A nanobody against riboflavin kinase/FMN adenylyltransferase

The starting design was a nanobody (VHH) set against a patch of strands and loops on the bifunctional riboflavin kinase/FMN adenylyltransferase of Amycolatopsis. All structures and outcomes described here were computed, and none was confirmed by experiment.

Target sequence: MVEILGSVTGAVVHGDGRGKDLGFPTANIGFDGSAPIPADGVYAGHVRILALAGPDDRREFPEPLPALVSVGSNVTFDGTHRTVEAYLLDFDQDLYGCVAEVTVELFLRGQVKFASVAELIEQMRRDEDRGREFFASRR

Starting nanobody: QVQLQESGGGLVQPGGSLRLSCAASGFISSIKVMRWYRQAPGEEREFVAFIIIGNGATNYADSVKGRFTISRDNGKNTLYLQMNSLKPEDTAVYFCVADRGNKPPSWGQGTQVTVSS

The two are predicted to dock like this:
Amino acid sequence: MVEILGSVTGAVVHGDGRGKDLGFPTANIGFDGSAPIPADGVYAGHVRILALAGPDDRREFPEPLPALVSVGSNVTFDGTHRTVEAYLLDFDQDLYGCVAEVTVELFLRGQVKFASVAELIEQMRRDEDRGREFFASRR
Amino acid sequence: QVQLQESGGGLVQPGGSLRLSCAASGFISSIKVMRWYRQAPGEEREFVAFIIIGNGATNYADSVKGRFTISRDNGKNTLYLQMNSLKPEDTAVYFCVADRGNKPPSWGQGTQVTVSS
Repeated sequence: MVEILGSVTGAVVHGDGRGKDLGFPTANIGFDGSAPIPADGVYAGHVRILALAGPDDRREFPEPLPALVSVGSNVTFDGTHRTVEAYLLDFDQDLYGCVAEVTVELFLRGQVKFASVAELIEQMRRDEDRGREFFASRR
Repeated sequence: QVQLQESGGGLVQPGGSLRLSCAASGFISSIKVMRWYRQAPGEEREFVAFIIIGNGATNYADSVKGRFTISRDNGKNTLYLQMNSLKPEDTAVYFCVADRGNKPPSWGQGTQVTVSS
């Protein structure tokens, strides 16, 4: 039995961190400011493509895509905007312009500040390990 | 399968308004997103607006923001496009589009909108 903790649906947009050189490509979800979104944190969940990027896009995504989902704010300076970023596991296609539903299914941790990029990467790898354990347990 | 039927197109003067309708029938429970596209003669199809069925969120092309409003009737399977402050450059065939996620979208036949004095 899969329990959904929350969801957000919107267009996949460009994020602030173009071309994630850290090996964690993301789908950033744009949404109206009044939409209900999950509490800040990092989650395991899925991305379901609801509409392709345009009339000539003929790709098929029959299954939800496993993802690590980060719900947060811009924390570097005046992070006043809420963000939803989905780090898709084992996935390397560009989803810009698609409409996607992101579901969060397992809370992994709250948002934290990192002293270094190395600490951030190490935490993301632990998140990924836990996410993969969760997805495997659901097979 | 989903069938879409547009209506409400016509001739209108610059500055005028029209409301387009799109009636959906068939396996409509599968629809996740509904969109409006338009195509002027000799041009590519252009995105106008979409609405997400599950949460009602909307999105608009920059060229129509503030003038057009996409909506739907919750009790009926009808999509609307309210077009205000119409300009000659809005002249096009307007298409209703229904997206079902993991399959190619369904398209309506289109309805002509002509903005001319």

Residues are numbered sequentially along each chain, not by an antibody scheme. In the binder's CDR1, Lys32 lay against target Leu50, and Val33 against target Leu50, Ala51 and Val99. From CDR2, Phe50 covered target Ala11 and Val99, while Ile52 met target Thr9 and Val99. In CDR3, Asp99 rested on target Ala51, and Gly101 formed a backbone-to-backbone hydrogen bond with target Leu50. Framework residues Tyr37, Arg45 and Trp107 gathered around Pro55 in a target loop. Each mutant of the binder was made from, and compared with, the best design so far, called the baseline.

The first mutant, Asn102 to Phe in CDR3, registered a fall in predicted affinity. The asparagine had only grazed the target loop at Glu60, Phe61 and Pro62. With phenylalanine there, the binder could not be placed reliably, so no new contacts were available to explain the loss. The substitution was dropped.

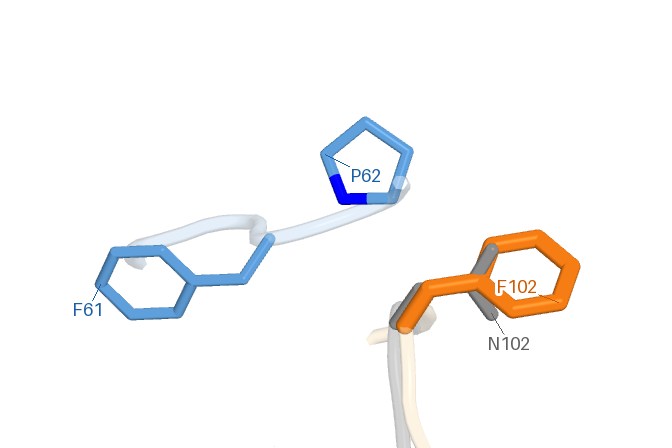
Binder Asn102 to Phe is shown with the old side chain in gray, the new one in orange, and target Phe61 and Pro62 in blue. Dashes in these pictures mark polar contacts in a single prediction; the text goes by what most predictions agree on, which may be fewer bonds.

Compared with the baseline, the binder carrying Phe50 to Tyr showed about the same predicted affinity. The ring stayed on target Val99, and a hydrogen bond to the backbone of target Ala11 replaced the packing there. Binder Asn102 also gained packing and a hydrogen bond with target Phe61. The new bonds may only have repaid the cost of taking polar groups out of water, and Phe50 stayed.

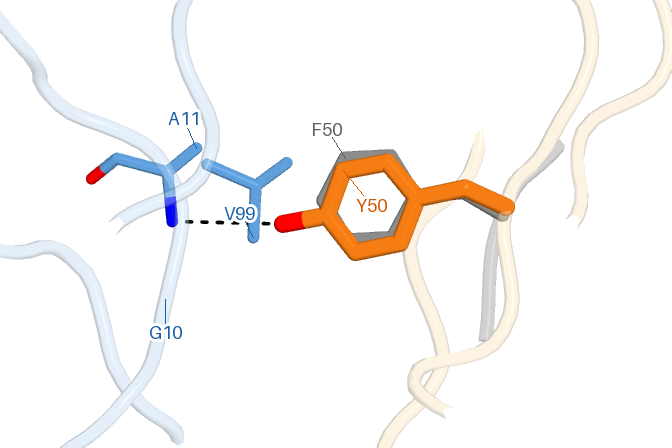
Binder Phe50 to Tyr is shown beside target Gly10, Ala11 and Val99.

Arg100 to Lys, in CDR3, was predicted to make little difference to binding. Both side chains were long and positively charged, and both merely brushed target Leu50, so the exchange probably had little to disturb. It was not kept.

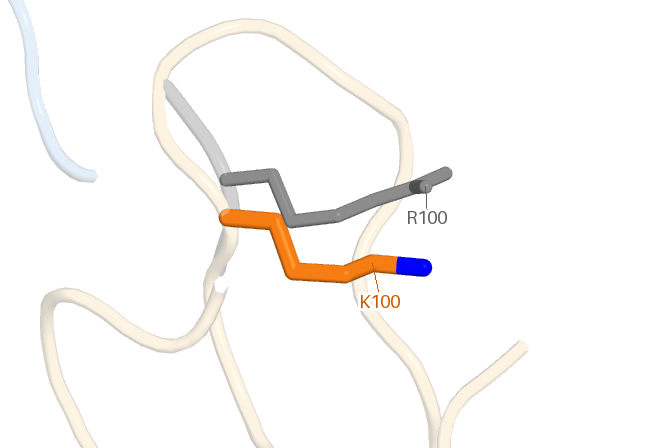
Binder Arg100 to Lys is shown with no target residue near enough to draw.

The CDR2 mutant Thr58 to Val came out level in predicted affinity. It exchanged a hydroxyl for a methyl group at a position where neither residue made lasting contact with the target, and the baseline stood.

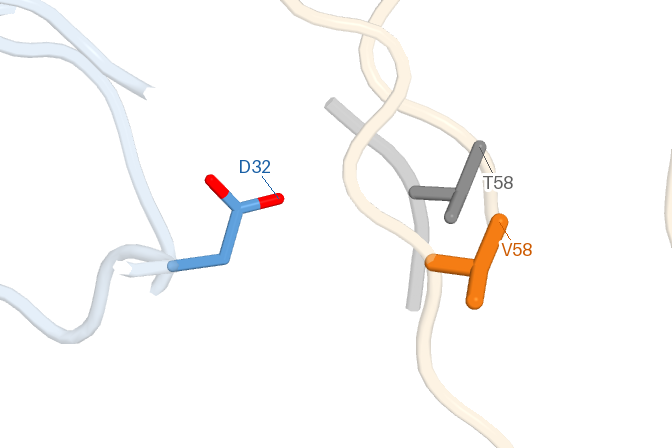
Binder Thr58 to Val is shown with target Asp32.

Relative to the baseline, the binder with Ile28 to Thr showed essentially no change in computed affinity. This CDR1 side chain became smaller and more polar, but it had no steady partner on the target before or after. Isoleucine was retained.

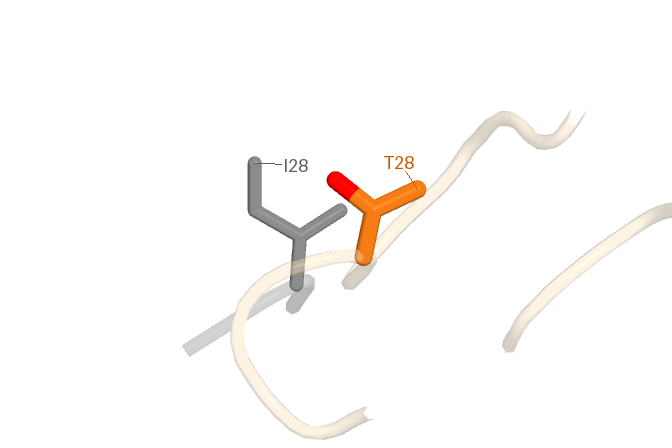
Binder Ile28 to Thr appears without any target residue in drawing range.

Asn55 to Gln, in CDR2, was predicted to impair binding. The asparagine had lightly touched target Thr9, and the mutant gave no dependable pose. Since glutamine carries the same amide on a chain one methylene longer, side-chain reach may have mattered, though the contacts could not confirm it. The starting design remained the baseline.

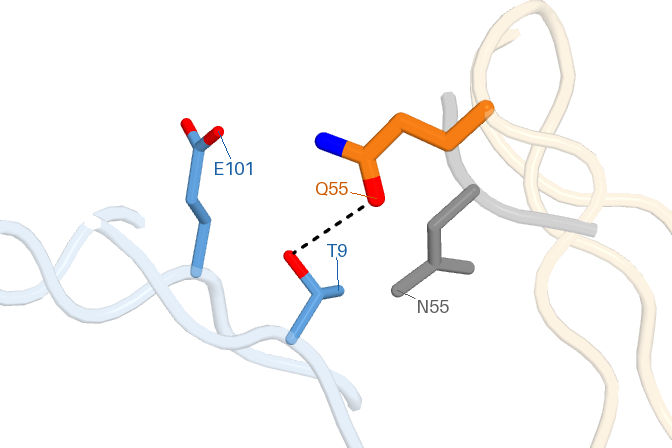
Binder Asn55 to Gln is shown near target Thr9 and Glu101.

The CDR3 mutant Gly101 to Pro registered a rise in predicted affinity. The backbone hydrogen bond to target Leu50 disappeared, and proline, which has no amide hydrogen, only skimmed target Arg48, Ile49 and Leu50. Binder Val33 also lost its packing on target Leu50, while binder Asn102 gained a hydrogen bond to the backbone of target Phe61. Proline may have stiffened the loop in a useful shape, since the contacts alone hardly accounted for the gain. This mutant became the baseline.

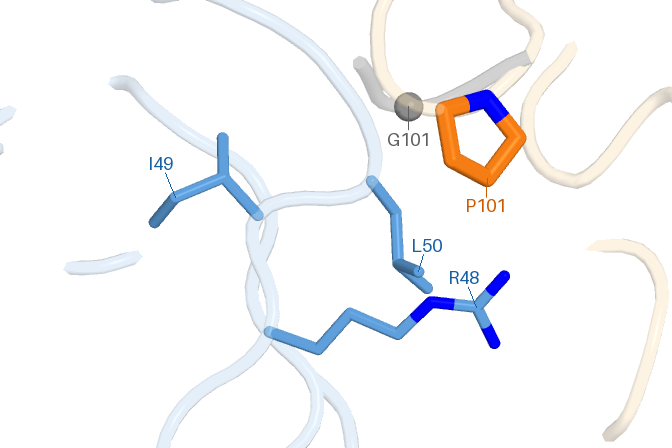
Binder Gly101 to Pro is shown alongside target Arg48, Ile49 and Leu50.

Against that baseline, the binder carrying Val33 to Leu, Arg35 to Ile and Asn55 to Gln showed a large loss of predicted affinity. Val33 had sat on target Ala51 and Val99, Arg35 of CDR1 had hydrogen-bonded to the backbone of target Leu52, and Asn55 had grazed target Thr9. The mutant could not be positioned with confidence. Leucine might have crowded the strands, an isoleucine side chain could donate no hydrogen bond, and Gln55 had already fared poorly alone. The blame could not be apportioned, and all three were discarded.

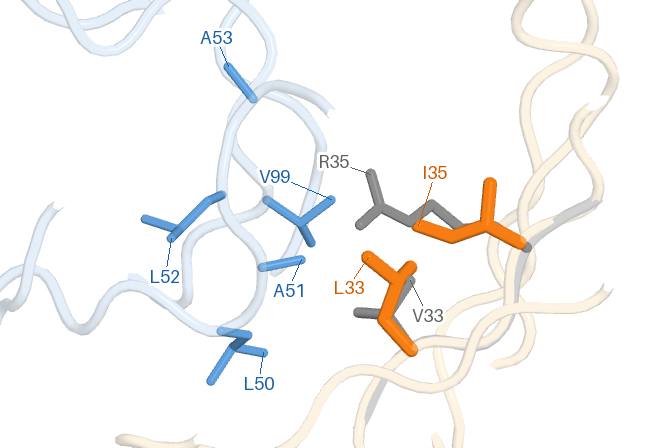
Binder Val33 to Leu and Arg35 to Ile are laid onto the earlier design's pose, with target Leu50, Ala51, Leu52, Ala53 and Val99.

Asp99 to Tyr, in CDR3, was predicted to improve binding. Both residues lay against target Ala51, but an aromatic ring probably suited that nonpolar spot better than a carboxylate. Elsewhere, binder Arg35 gained a hydrogen bond to the backbone of target Gly97, and binder Asn102 lost its bond to target Phe61. Tyr99 joined Pro101 in the baseline.

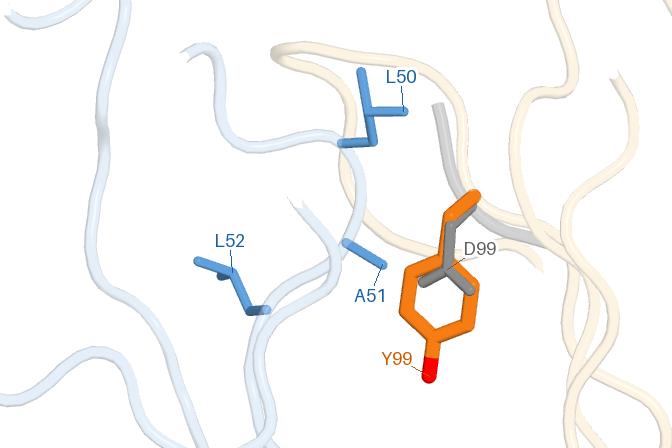
Binder Asp99 to Tyr is shown with target Leu50, Ala51 and Leu52.

Asn102 to Phe, tried in this new setting, sent predicted affinity sharply down. Asparagine had rested on target Pro62, whereas phenylalanine reached target Arg48 and Phe61 as well. The broader contact did not explain the loss, and the mutant was set aside.

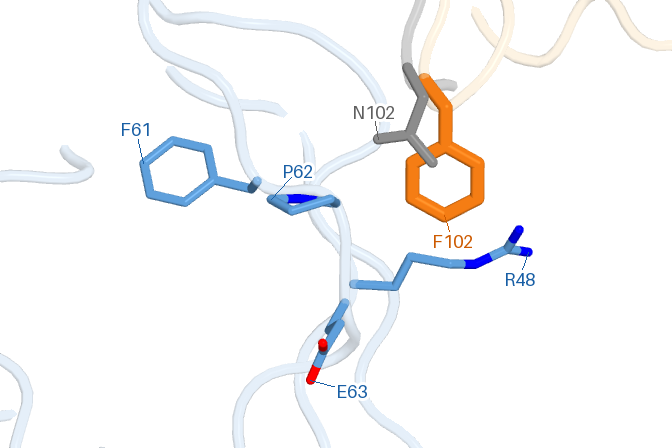
Binder Asn102 to Phe is shown among target Arg48, Phe61, Pro62 and Glu63.

In comparison with the baseline, the binder bearing Phe50 to Gln showed a gain in predicted affinity. The ring had pressed against target Ala11 and Val99, which glutamine scarcely reached, so the contacts offered no clear reason. Together with the neutral tyrosine result, this suggested that the position tolerated polarity and did not need a ring. Gln50 was carried forward with Tyr99 and Pro101.

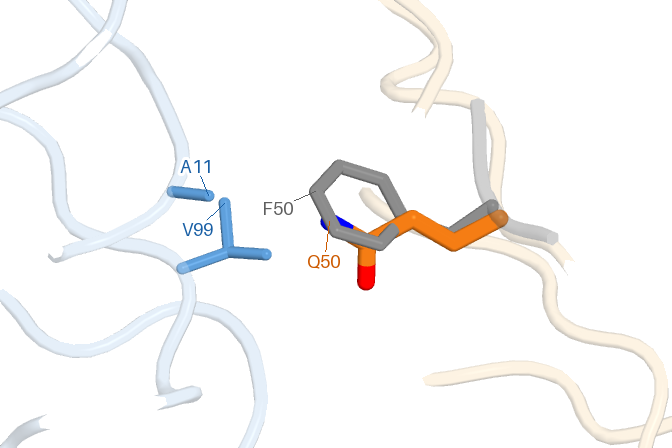
Binder Phe50 to Gln is shown next to target Ala11 and Val99.

Arg35 to Lys, Asn55 to Asp and Tyr99 to Ser, made together, were predicted to impair binding severely. Lysine kept the hydrogen bond to the backbone of target Leu52 but lost the one to Gly97, perhaps because it lacked the span of arginine's guanidinium group. Binder Asn55 by now bonded to the backbone of target Thr9, which aspartate only brushed. Serine still met target Ala51, though with a much smaller side chain. Any of these could have contributed, and none was kept.

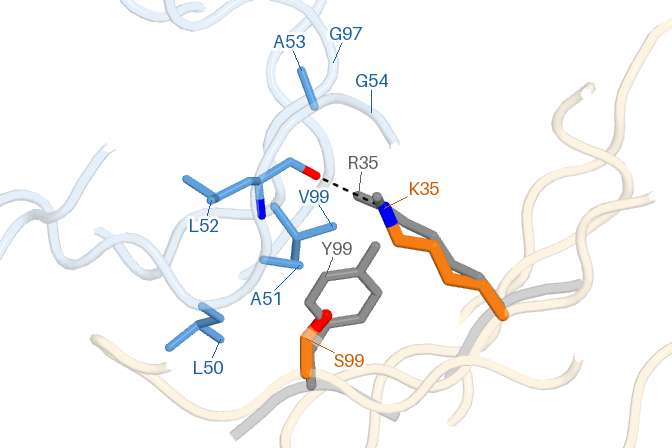
Binder Arg35 to Lys and Tyr99 to Ser are shown with target Leu50 through Gly54, Gly97 and Val99.

Asn102 to Phe, now made alongside Gln50, registered a drop in predicted affinity. The ring lay on target Phe61 and Pro62, where asparagine had lain on Pro62 alone. Added packing again failed to account for the outcome, and the baseline was unchanged.

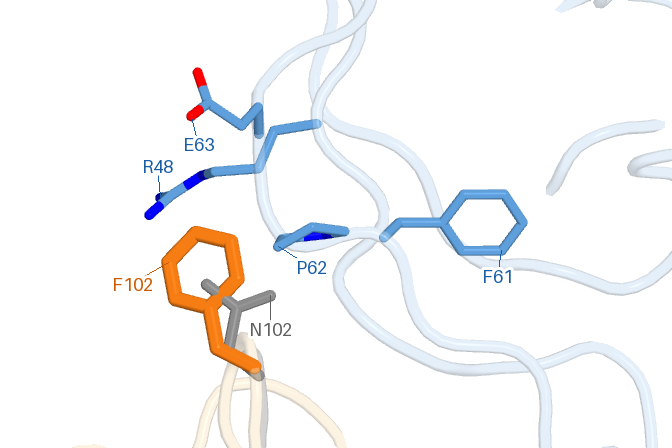
Binder Asn102 to Phe is drawn with target Arg48, Phe61, Pro62 and Glu63.

Compared with the baseline, the binder carrying Tyr99 to Arg showed a loss of predicted affinity. Arginine still touched target Ala51, but other contacts shifted. Binder Tyr37 and Asn102 gained hydrogen bonds to the backbones of target Ala53 and Phe61, respectively, and binder Pro101 settled against target Leu50. Meanwhile binder Arg35 lost its bond to target Gly97, and binder Arg45 and Asn102 lost their packing on target Pro55 and Pro62. As with aspartate, a charge probably suited this nonpolar spot less well, and tyrosine stayed.

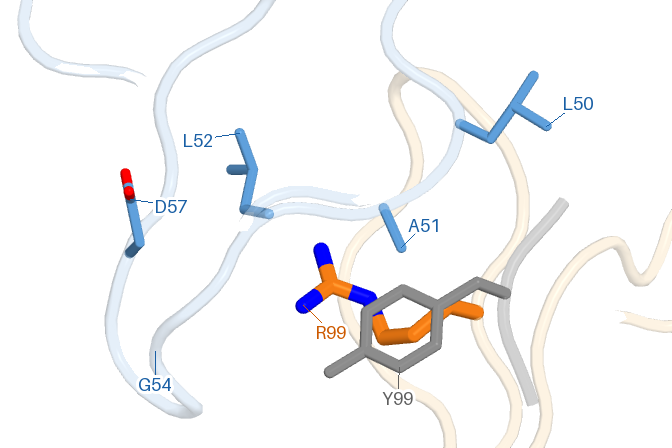
Binder Tyr99 to Arg is shown with target Leu50, Ala51, Leu52, Gly54 and Asp57.

Pro104 to Arg, in CDR3, was predicted to leave binding much as it was. Neither residue engaged the target steadily. Binder Asn102 gained a hydrogen bond to the backbone of target Pro62 without evident benefit, and the substitution was not adopted.

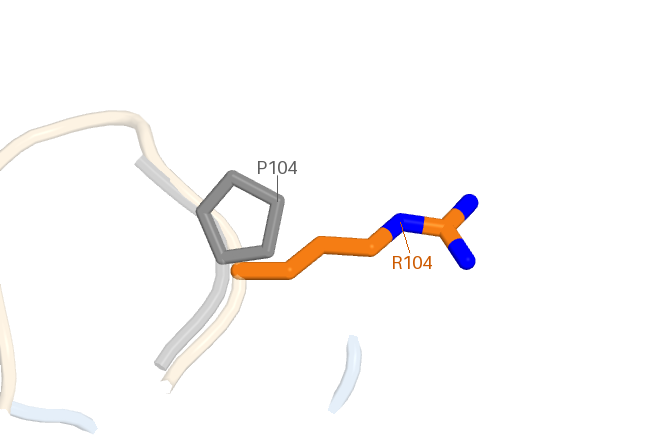
Binder Pro104 to Arg is shown with no target residue close enough to include.

The mutant combining Ala57 to Gln, Pro101 to Gly and Asn102 to Phe came out higher in predicted affinity. In CDR2, where alanine had made no lasting contact, Gln57 lay against target Phe31 and Asp32 and hydrogen-bonded to the Asp32 backbone. Gly101 restored the backbone bond with target Leu50, and binder Val33 regained its packing on that leucine. Phe102 spread over target Glu60, Phe61 and Pro62, where asparagine had covered only Pro62. Glycine may have let the loop seat the ring, but that could not be the whole reason, because the same pair had fared poorly in the first mutant. No single substitution could be credited, and all three were kept.

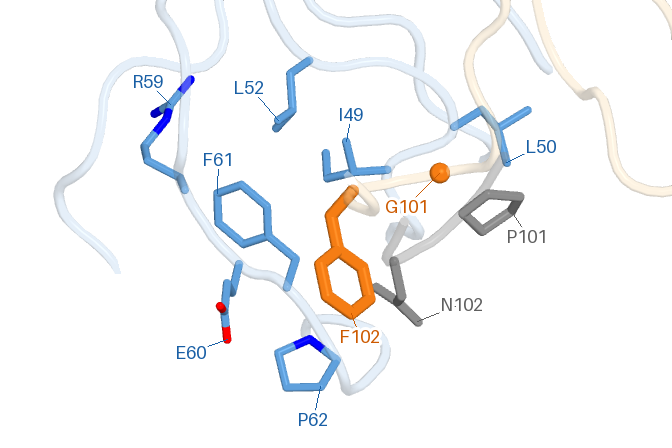
Binder Asn102 to Phe and Pro101 to Gly are shown with the old binder laid onto the new pose, beside target Ile49, Leu50, Leu52 and Arg59 through Pro62.

That mutant was the best design overall, with a confidently modelled interface and far better predicted binding than the start. Its net substitutions were Phe50 to Gln, Ala57 to Gln, Asp99 to Tyr and Asn102 to Phe.

Final nanobody: QVQLQESGGGLVQPGGSLRLSCAASGFISSIKVMRWYRQAPGEEREFVAQIIIGNGQTNYADSVKGRFTISRDNGKNTLYLQMNSLKPEDTAVYFCVAYRGFKPPSWGQGTQVTVSS

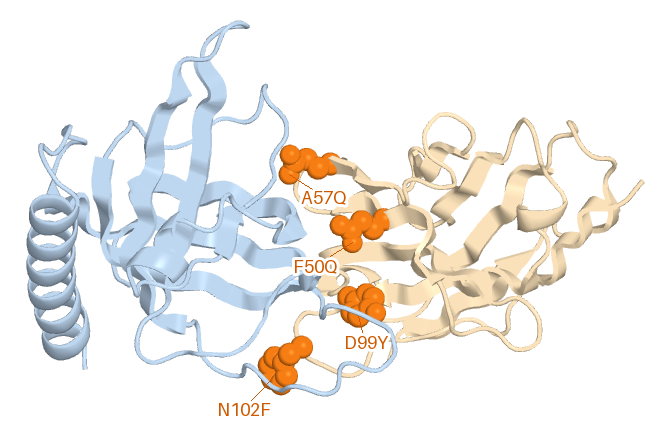
The whole final complex is shown with the target in pale blue, the binder in pale orange, and the side chains that differ from the start as orange spheres.

The predictions favored a binder that covered the target's nonpolar strand residues and hydrogen-bonded to the backbone around them. Binder Lys32, Val33 and Ile52 provided cover across target Leu50, Ala51, Val99, Thr9 and Gly10. Binder position 99, over target Ala51 and Leu52, did best with an uncharged aromatic side chain. Framework Tyr37, Arg45 and Trp107 enclosed target Pro55, and Arg45 formed a salt bridge with target Asp56, although binder Glu44 placed a like charge nearby. These framework residues were never varied.

For bonds to the target backbone, the favored design used arginine at binder position 35, asparagine at 55, glutamine at 57 and the backbone of glycine at 101, although proline had been preferred there in an earlier setting. Glutamine was favored over phenylalanine at binder position 50. Phenylalanine at 102 was accepted only when it arrived with Gln57 and Gly101, in a binder already carrying Gln50 and Tyr99.

The predictions argued against introducing that phenylalanine alone, placing a charge at binder position 99 or lengthening Asn55, and against both combinations that replaced Arg35. The substitutions tried at binder positions 28, 58, 100 and 104, which made little or no contact with the target, brought no predicted benefit.